Refining a minibinder against a PIN family protein

A tryptophan on a target loop lies between two helices of the starting binder, while a nearby phenylalanine meets a row of the binder's leucines. The target is a putative toxin-antitoxin system toxin component of the PIN family, from a candidate division KSB1 bacterium, and the binder is a three-helix protein of 66 residues. All structures and outcomes here come from computer prediction, and none has been tested in the laboratory.

Target sequence: MSPRSRKKSRLLHWRVVLDTNVFLSGVLWPASAPGRIIRLWKNGHLQLFLNEDIRKEYLEVLSQFLNQSVLSRWQKWLTHPALISAVHIHLPHYPELRDPSDNPFLATAVFAQARYLISRDKDLLVLKKFHEVEIVKPEEFIEQYRARRS

Starting binder sequence: NEEQFLQLAEKMDEAEQAYIRMEKSDSDEDRKIYERLLKELLELKEKHSPEAFNRNSEHTFEKFLQ

A model of the two together, with the target as the first chain:
């Protein structure tokens, strides 16, 4: 199987949305499960979906921790079509969510047909699976990723 | 300054270790410990001058992002 075919096969399966706390923890804590997820994504092993609301939220929380030089690099990465699969349409609201701030993540995942929404938020985790989206903790995702690669 | 940089670096390491402990234990107690340390990290950043903290924060975060 060619390198290009292997990358396509991985991207067809490893389609993910990260909630903001998982994304931030991955940027801050390289030894954590979120940190491993960020490295997988940057190395082309995952397809990361976001909409404009998610991108803005990521950048807002990153600005609390990162200086302008590093933040500018993240602004470029979070808009780069080789790294980001952007969803540009208005998304539905899901009344099942107790916290409306979770809606952009779940709705983006459903619309984009992501396989995973990765979160530690109990309000999302209690859903377990919503449509075809599995809602899992970062360490659970890493465990599944490693198991499927074998 | 160097003291502020070392203080920030120690808090960053403490917060990362707390996150990893929370991953392993999956307990509310360890989650609360991590959340407290993250808040302390942000308060430490705010207490330092924005100019001085940004220099130290830049070096620390670049280390974690490389």
């Amino acid at each position: 199987m060619s390198p290009r075919s292997r990358k396509k096969s991985r991207l067809l399966h490893w389609r993910v949305v990260l909630d903001t706390n998982v994304f931030l923890s991955g940027v801050l804590w390289p030894a954590s499960a979120p940190g491993r997820i960020i490295r997988l994504w940057k190395n082309g092993h995952l397809q990361l979906f976001l909409n404009e609301d998610i991108r803005k939220e990521y950048l807002e929380v990153l600005s609390q921790f990162l200086n302008q030089s590093v933040l500018s690099r993240w602004q470029k990465w979070l808009t780069h079509p080789a790294l980001i699969s952007a969803v540009h349409i208005h998304l539905p609201h899901y009344p099942e969510l107790r916290d409306p701030s979770d809606n952009p993540f779940l709705a983006t995942a459903v619309f984009a047909q992501a396989r995973y929404l990765i979160s530690r938020d109990k309000d999302l985790l209690v859903l377990k699976k919503f449509h075809e989206v599995e809602i899992v903790k970062p360490e659970e995702f890493i465990e599944q990723y490693r198991a499927r690669r074998s | 300054n160097e003291e502020q940089f070392l203080q920030l670096a120690e808090k960053m390491d403490e917060a990362e270790q707390a996150y990893i402990r929370m991953e392993k234990s999956d307990s509310d107690e360890d989650r609360k410990i991590y959340e407290r340390l993250l808040k302390e990290l942000l308060e430490l950043k705010e207490k330092h001058s924005p100019e001085a903290f940004n220099r130290n924060s830049e070096h620390t975060f670049e280390k974690f992002l490389q």

Each design makes one or more substitutions in the template, meaning the best binder so far, and is compared with it. Substituted residues always belong to the binder, and the starting sequence is the first template.

Design 1. Ala15Met/Glu23Leu alters helix 1, where Ala15 rests against target Trp29 and Glu23 lies along target Ser32 and Ala33, hydrogen bonding to the Ala33 backbone. Once the pair is introduced, the binder is predicted to be far weaker, and the template stays. The variant has no reliable docked position. Methionine may crowd the tryptophan, and leucine cannot make the side-chain hydrogen bond, but either change could be responsible.

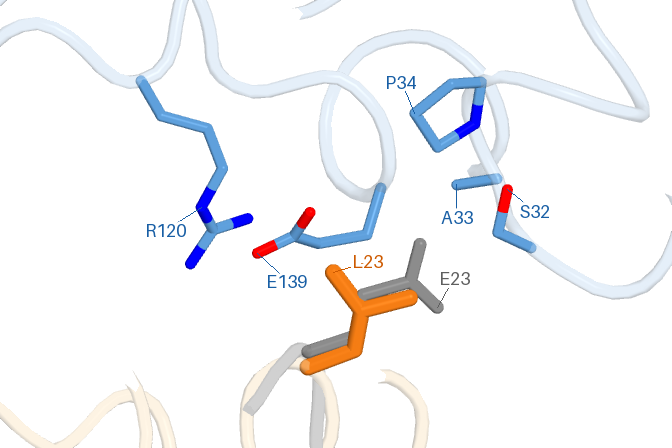
Glu23Leu overlaid on the template's pose near target Ser32, Ala33 and Glu139, with the old side chain gray, the new one orange and target residues blue. The close-ups each come from a single predicted structure, whose polar contacts are dashed; the discussion ignores those that don't recur across predictions.

Design 2. Glu58Ala shortens a helix 3 residue that lies against target Asn67 and hydrogen bonds to it. The predicted verdict is an improved binder, which becomes the template. Ala58 only grazes target Val70. Elsewhere, binder Ile20, Leu42 and Phe53 gain contacts with target Ser32, Gln64 and Leu66, respectively, while binder Lys45 leaves Gln64. Removing the glutamate may let the helices settle more favorably, outweighing the lost bond.

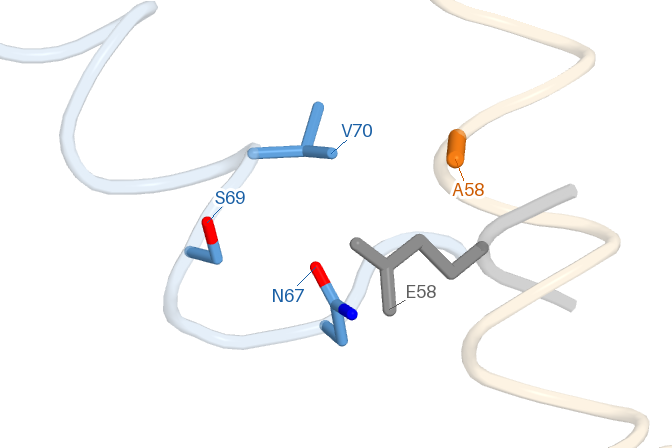
Glu58Ala with target Asn67, Ser69 and Val70.

Design 3. Leu38Gly removes a helix 2 side chain that presses on target Phe65. In the prediction, this seems to diminish affinity sharply, so it is dropped. No convincing complex emerges. Glycine probably leaves a gap beside the aromatic ring, and its flexibility may also destabilize the helix.

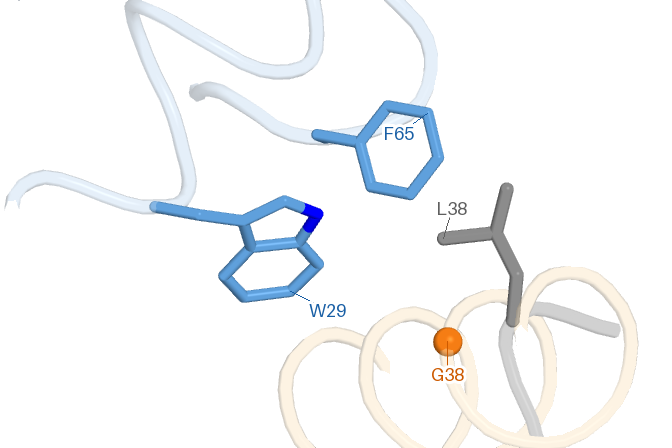
Leu38Gly overlaid on the template's pose, with target Trp29 and Phe65.

Design 4. Asn54Asp/Thr60Ile changes helix 3, where Asn54 touches and hydrogen bonds to target Asn67, and Thr60 meets target Leu66. According to the prediction, the pair makes the binder better at holding the target, and both substitutions enter the template. Asp54 keeps the hydrogen bond, while Ile60 reaches target Leu28 as well as Leu66. Replacing a hydroxyl with hydrocarbon plausibly suits these leucines, although the credit cannot be divided between the two changes.

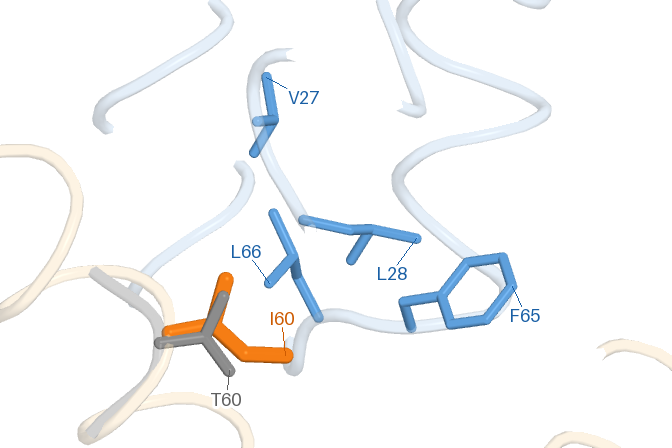
Thr60Ile with target Val27, Leu28, Phe65 and Leu66.

Design 5. Glu16Leu replaces a helix 1 residue that lies against target Trp29 and hydrogen bonds to the backbone of target Ala31. The binder bearing it is expected to engage the target far less tightly than the template, which is retained. Its placement on the target becomes uncertain. Leucine could still cover a ring, but it has no polar tip, suggesting that the backbone bond helps position helix 1.

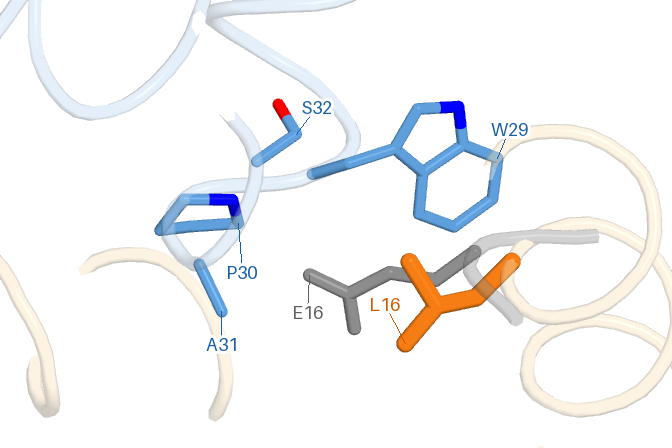
Glu16Leu with target Trp29, Pro30, Ala31 and Ser32.

Design 6. Ala58Leu enlarges the helix 3 residue that only brushes target Val70. Against the template, the computed outcome is negative for binding, and alanine stays. Leu58 does sit firmly against Val70, so the contacts do not explain the loss. An added hydrophobic contact is no guarantee of a better design.

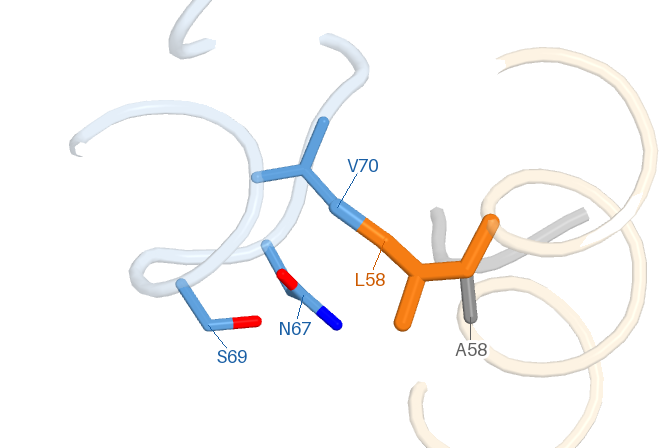
Ala58Leu with target Asn67, Ser69 and Val70.

Design 7. Ala15Leu/Asp28Glu/Phe61Lys involves all three helices. Ala15 touches target Trp29, Asp28 forms a salt bridge with target Lys122, and Phe61 lies against target Val70, Arg73 and Trp74. With these substitutions, the modelled binder becomes much weaker and is discarded. The pose shifts: Leu15 still meets Trp29, but Glu28 scarcely reaches Lys122, Lys61 finds no lasting partner, and binder Glu16 loses its bond to target Ala31. A positive charge seems ill suited to the hydrophobic patch beside Arg73, though the other changes may contribute.

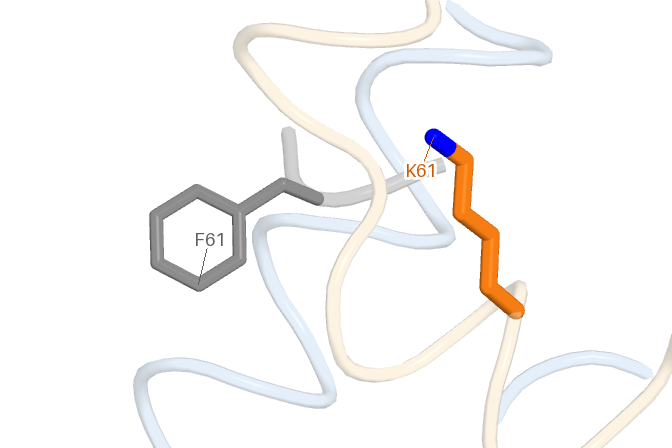
Phe61Lys, with the old binder overlaid on the new pose and no target residue near enough to draw.

Design 8. Ile60Leu/Leu65Ala modifies helix 3. Ile60 contacts target Leu28 and Leu66, while binder Leu65 rests on target Trp77 and hydrogen bonds through its backbone to target Lys42. The prediction reports an impaired binder, leaving the template unchanged. Leu60 keeps the same partners and Ala65 keeps the backbone bond, but the Trp77 contact disappears, as does that of binder Phe61 with target Trp74. Reduced coverage of these tryptophans is a likely cause, although neither substitution is tested alone.

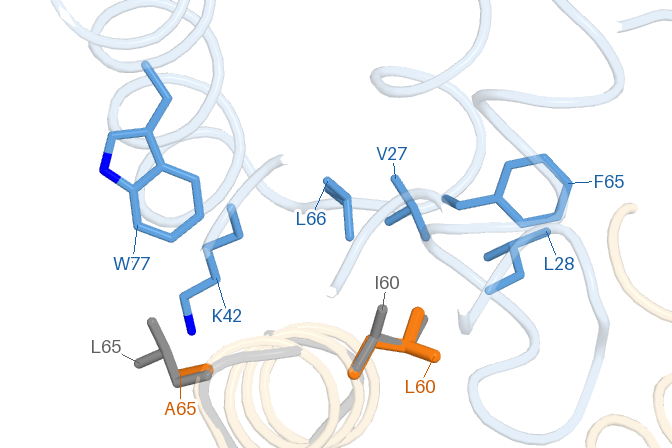
Ile60Leu/Leu65Ala with target Leu28, Lys42, Leu66 and Trp77.

Design 9. Glu16His/Tyr19Trp/Phe64Tyr alters both ends of the binder. Glu16 bonds to the target Ala31 backbone, Tyr19 nestles among target Ser25, Trp29, Ser32 and Pro34, and Phe64 contacts target Ile38, Lys42, Trp74 and Trp77. The combination appears to reduce predicted affinity greatly and is not kept. No dependable pose is found. Losing Glu16 may be enough, as in design 5, but a larger ring at 19 or an added hydroxyl at 64 could also fit poorly.

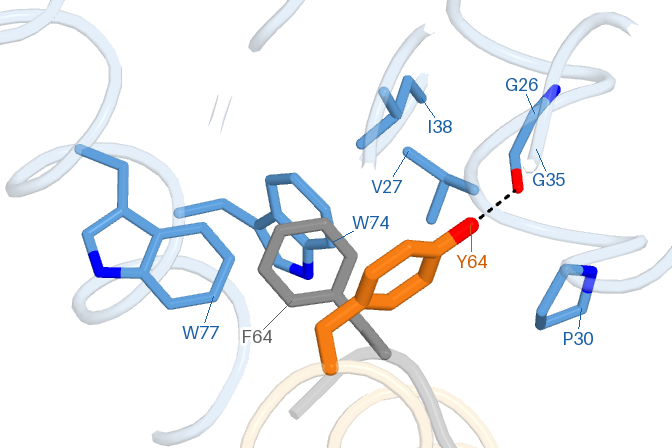
Phe64Tyr with target residues including Ile38, Trp74 and Trp77.

Design 10. Gln7Glu adds a negative charge to helix 1, at a position with no persistent target contact. By the prediction, it makes the binder no better or worse at holding the target, so Gln7 remains. Glu7 also stays clear of the interface, which probably explains the tolerance.

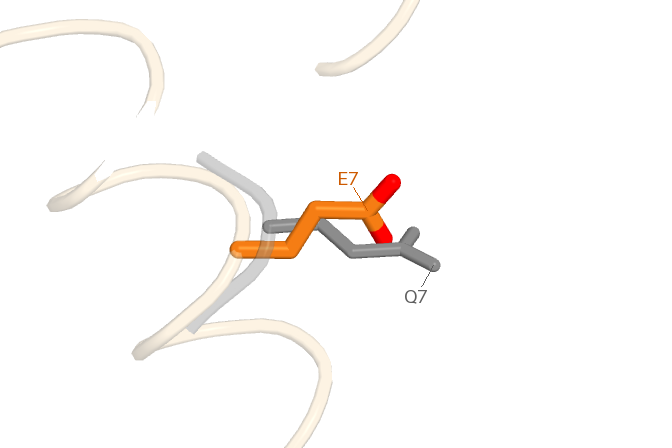
Gln7Glu, with no target residue close enough to draw.

Design 11. Lys45Asn/Asp54Gly/Lys63Arg spans helices 2 and 3. Lys45 touches target Phe65 and hydrogen bonds to its backbone, Asp54 bonds to target Asn67, and Lys63 lies on target Pro30. This variant is predicted to engage the target about as tightly as the template, which stays. Asn45 bonds to the target Gln64 backbone instead, Gly54 hardly meets Asn67, and Arg63 retains Pro30. These polar contacts appear adaptable, although gains and losses could be cancelling.

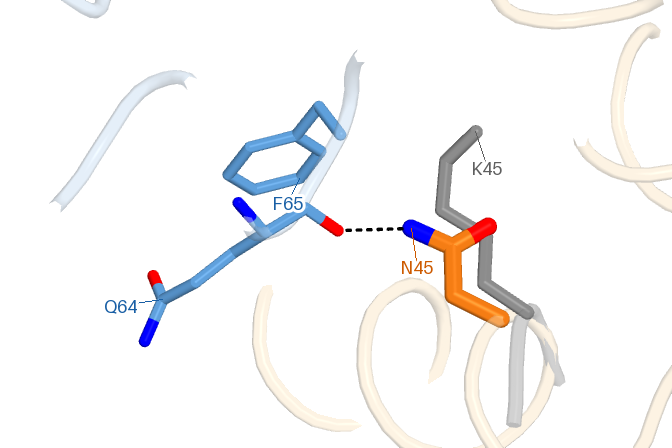
Lys45Asn with target Gln64 and Phe65.

Design 12. Tyr19Trp/Glu23Ile/Phe64Ile replaces Tyr19 beside target Trp29 and Pro34, Glu23 at the target Ala33 backbone, and Phe64 against target Ile38, Trp74 and Trp77. The computed outcome is strongly negative for binding, and the template is kept. The model cannot place this binder with confidence. Isoleucine removes a hydrogen-bonding group at 23 and an aromatic face at 64, while tryptophan adds bulk at 19. Any of these could be the cause.

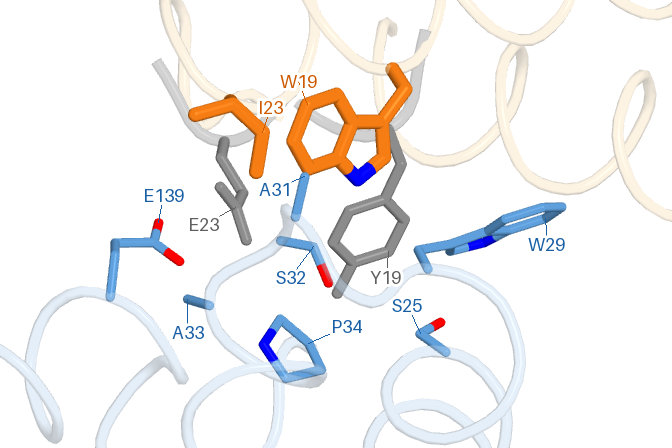
Tyr19Trp/Glu23Ile overlaid on the template's pose, with target Ser25, Trp29, Ser32, Ala33 and Pro34.

Design 13. Glu16Asp/Asp28Glu preserves both charges but shortens the residue bonding to the target Ala31 backbone and lengthens the one paired with target Lys122. Once both are introduced, predicted binding becomes much weaker, so neither is adopted. No trustworthy complex is obtained. Charge alone is evidently insufficient: Asp16 may fall short of the backbone, and Glu28 may be misaligned with the lysine, as it appears to be in design 7.

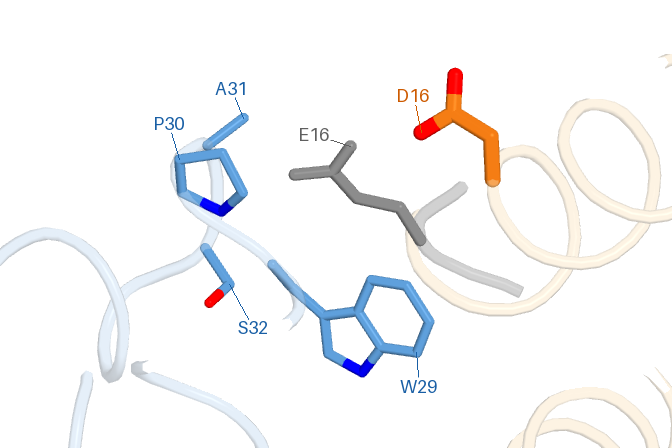
Glu16Asp overlaid on the template's pose, with target Trp29, Pro30, Ala31 and Ser32.

Design 14. Met22Phe/Tyr34Phe changes Met22 in helix 1, which lies along target Arg120, and Tyr34 in helix 2, which both touches and hydrogen bonds to target Trp29. The modelled verdict is a severely impaired binder, and the template stands. The docking is unresolved. Phe34 lacks the hydroxyl needed for that bond, and a rigid ring at 22 may follow the arginine less well than flexible methionine does. The two effects cannot be separated.

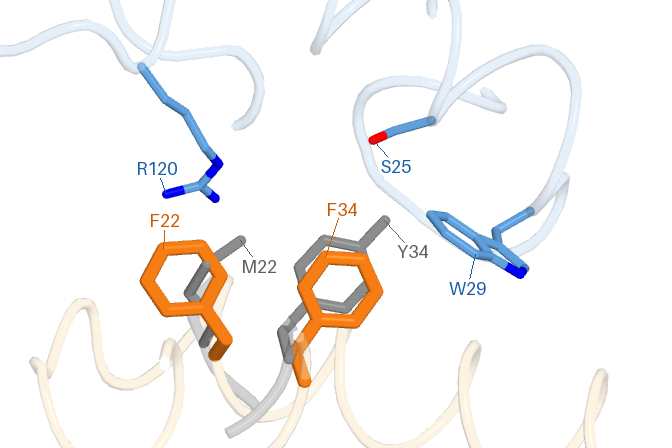
Met22Phe/Tyr34Phe with target Ser25, Trp29 and Arg120.

Design 15. Lys63Trp puts a large ring in helix 3, where the lysine touches target Pro30. It seems to leave predicted affinity intact, and the template keeps Lys63. Trp63 contacts target Val27, Pro30 and Ile38 and hydrogen bonds to the Val27 backbone, yet this wider footprint brings no clear benefit. Together with design 11, this suggests a permissive position.

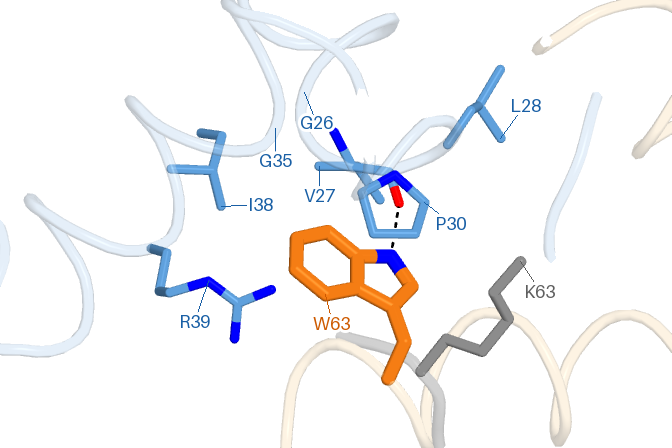
Lys63Trp with target residues including Val27, Pro30 and Ile38.

Design 16. Met22Gln/Ser57Val replaces Met22, against target Arg120, and Ser57 in helix 3, which touches target Leu66 and Asn67 and hydrogen bonds to the Asn67 backbone. The prediction finds the binder much worse at holding the target, and the pair is set aside. Gln22 only skims Arg120, while Val57 meets Leu66 and target Val70 without the hydrogen bond. Binder Met12, Leu41 and Ile60 also lose contacts, suggesting that the disturbance spreads across the interface.

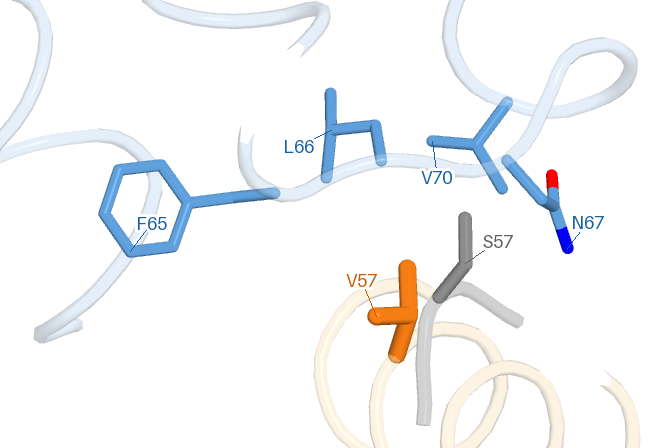
Ser57Val with target Phe65, Leu66, Asn67 and Val70.

Design 17. Lys32Glu/His48Tyr/Ala58Glu changes Lys32 in helix 2 and His48 in the following loop, neither in steady contact with the target, along with Ala58 at the edge of target Val70. The resulting binder is predicted to engage the target more tightly than the template and replaces it. Glu32 and Tyr48 remain off the interface. Glu58 forms a salt bridge with target Arg73, and binder Ser57 gains contact with Val70. Design 2 benefits from removing this same glutamate, but there it faces Asn67, so its value may depend on the surrounding sequence and the partner it reaches. The other two substitutions may also help indirectly.

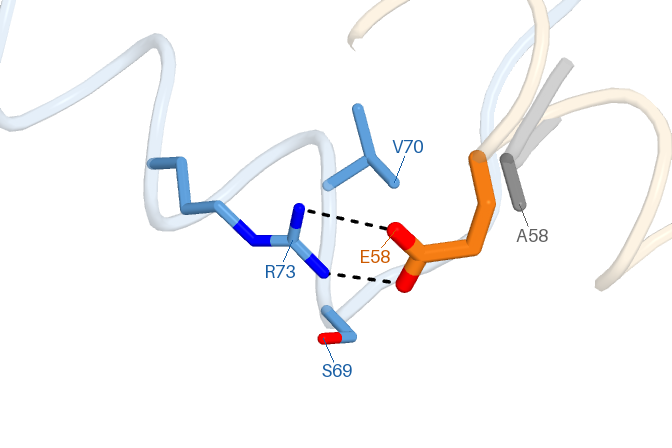
Ala58Glu with target Ser69, Val70 and Arg73.

Design 18. Ser57Val now appears alone, replacing a serine that contacts target Leu66, Asn67 and Val70 and bonds to the Asn67 backbone. Relative to the template, the computed result is unfavorable for binding, so serine stays. Val57 retains Leu66 and Val70 but loses Asn67, while binder Leu41 and Lys45 lose their contact and backbone bond, respectively, with target Phe65. A small hydroxyl-bearing residue probably seats this helix better than branched valine, which may also explain part of the loss in design 16.

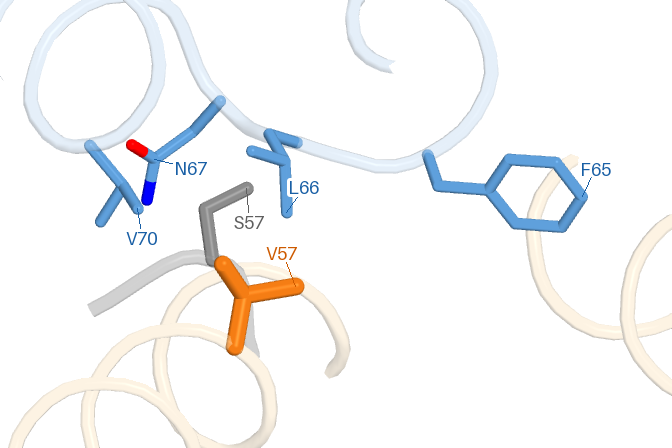
Ser57Val with target Phe65, Leu66, Asn67 and Val70.

The best binder overall is design 17, with a confidently modelled interface and far better predicted binding than the start. It carries Lys32Glu/His48Tyr/Asn54Asp/Thr60Ile, and position 58 has returned to glutamate.

Final binder sequence: NEEQFLQLAEKMDEAEQAYIRMEKSDSDEDREIYERLLKELLELKEKYSPEAFDRNSEHIFEKFLQ

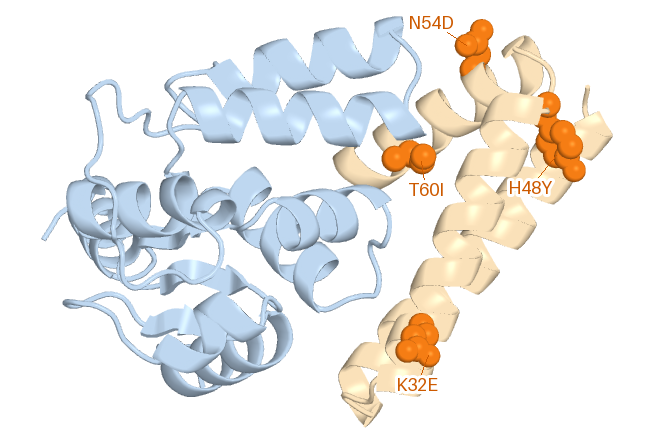
The final complex, with the target pale blue, the binder pale orange and side chains that differ from the start as orange spheres.

The predictions favor a binder that combines hydrophobic coverage with precisely placed polar groups. Single substitutions give the clearest evidence, supporting binder Glu16 at the target Ala31 backbone, Leu38 against target Phe65, and Ser57 at the target Asn67 backbone.

Combined substitutions point, less certainly, to keeping binder Ala15 small and retaining Tyr19 and Tyr34 around target Trp29. They also favor Glu23 at target Ala33, Met22 along target Arg120 and the short Asp28 opposite target Lys122. In helix 3, the preferred side chains are hydrophobic: Ile60 against target Leu66, and Phe61, Phe64 and Leu65 over the patch containing target Trp74 and Trp77. Binder Glu58 appears useful when it can pair with target Arg73, while positions 7 and 63 tolerate the changes tried.

The predictions argue against replacing backbone-bonding polar residues with hydrocarbon, stripping side chains from the target's aromatic rings, and assuming that acids of different lengths are interchangeable. Extra bulk that merely adds contacts, as at binder positions 58 and 63, brings no predicted gain.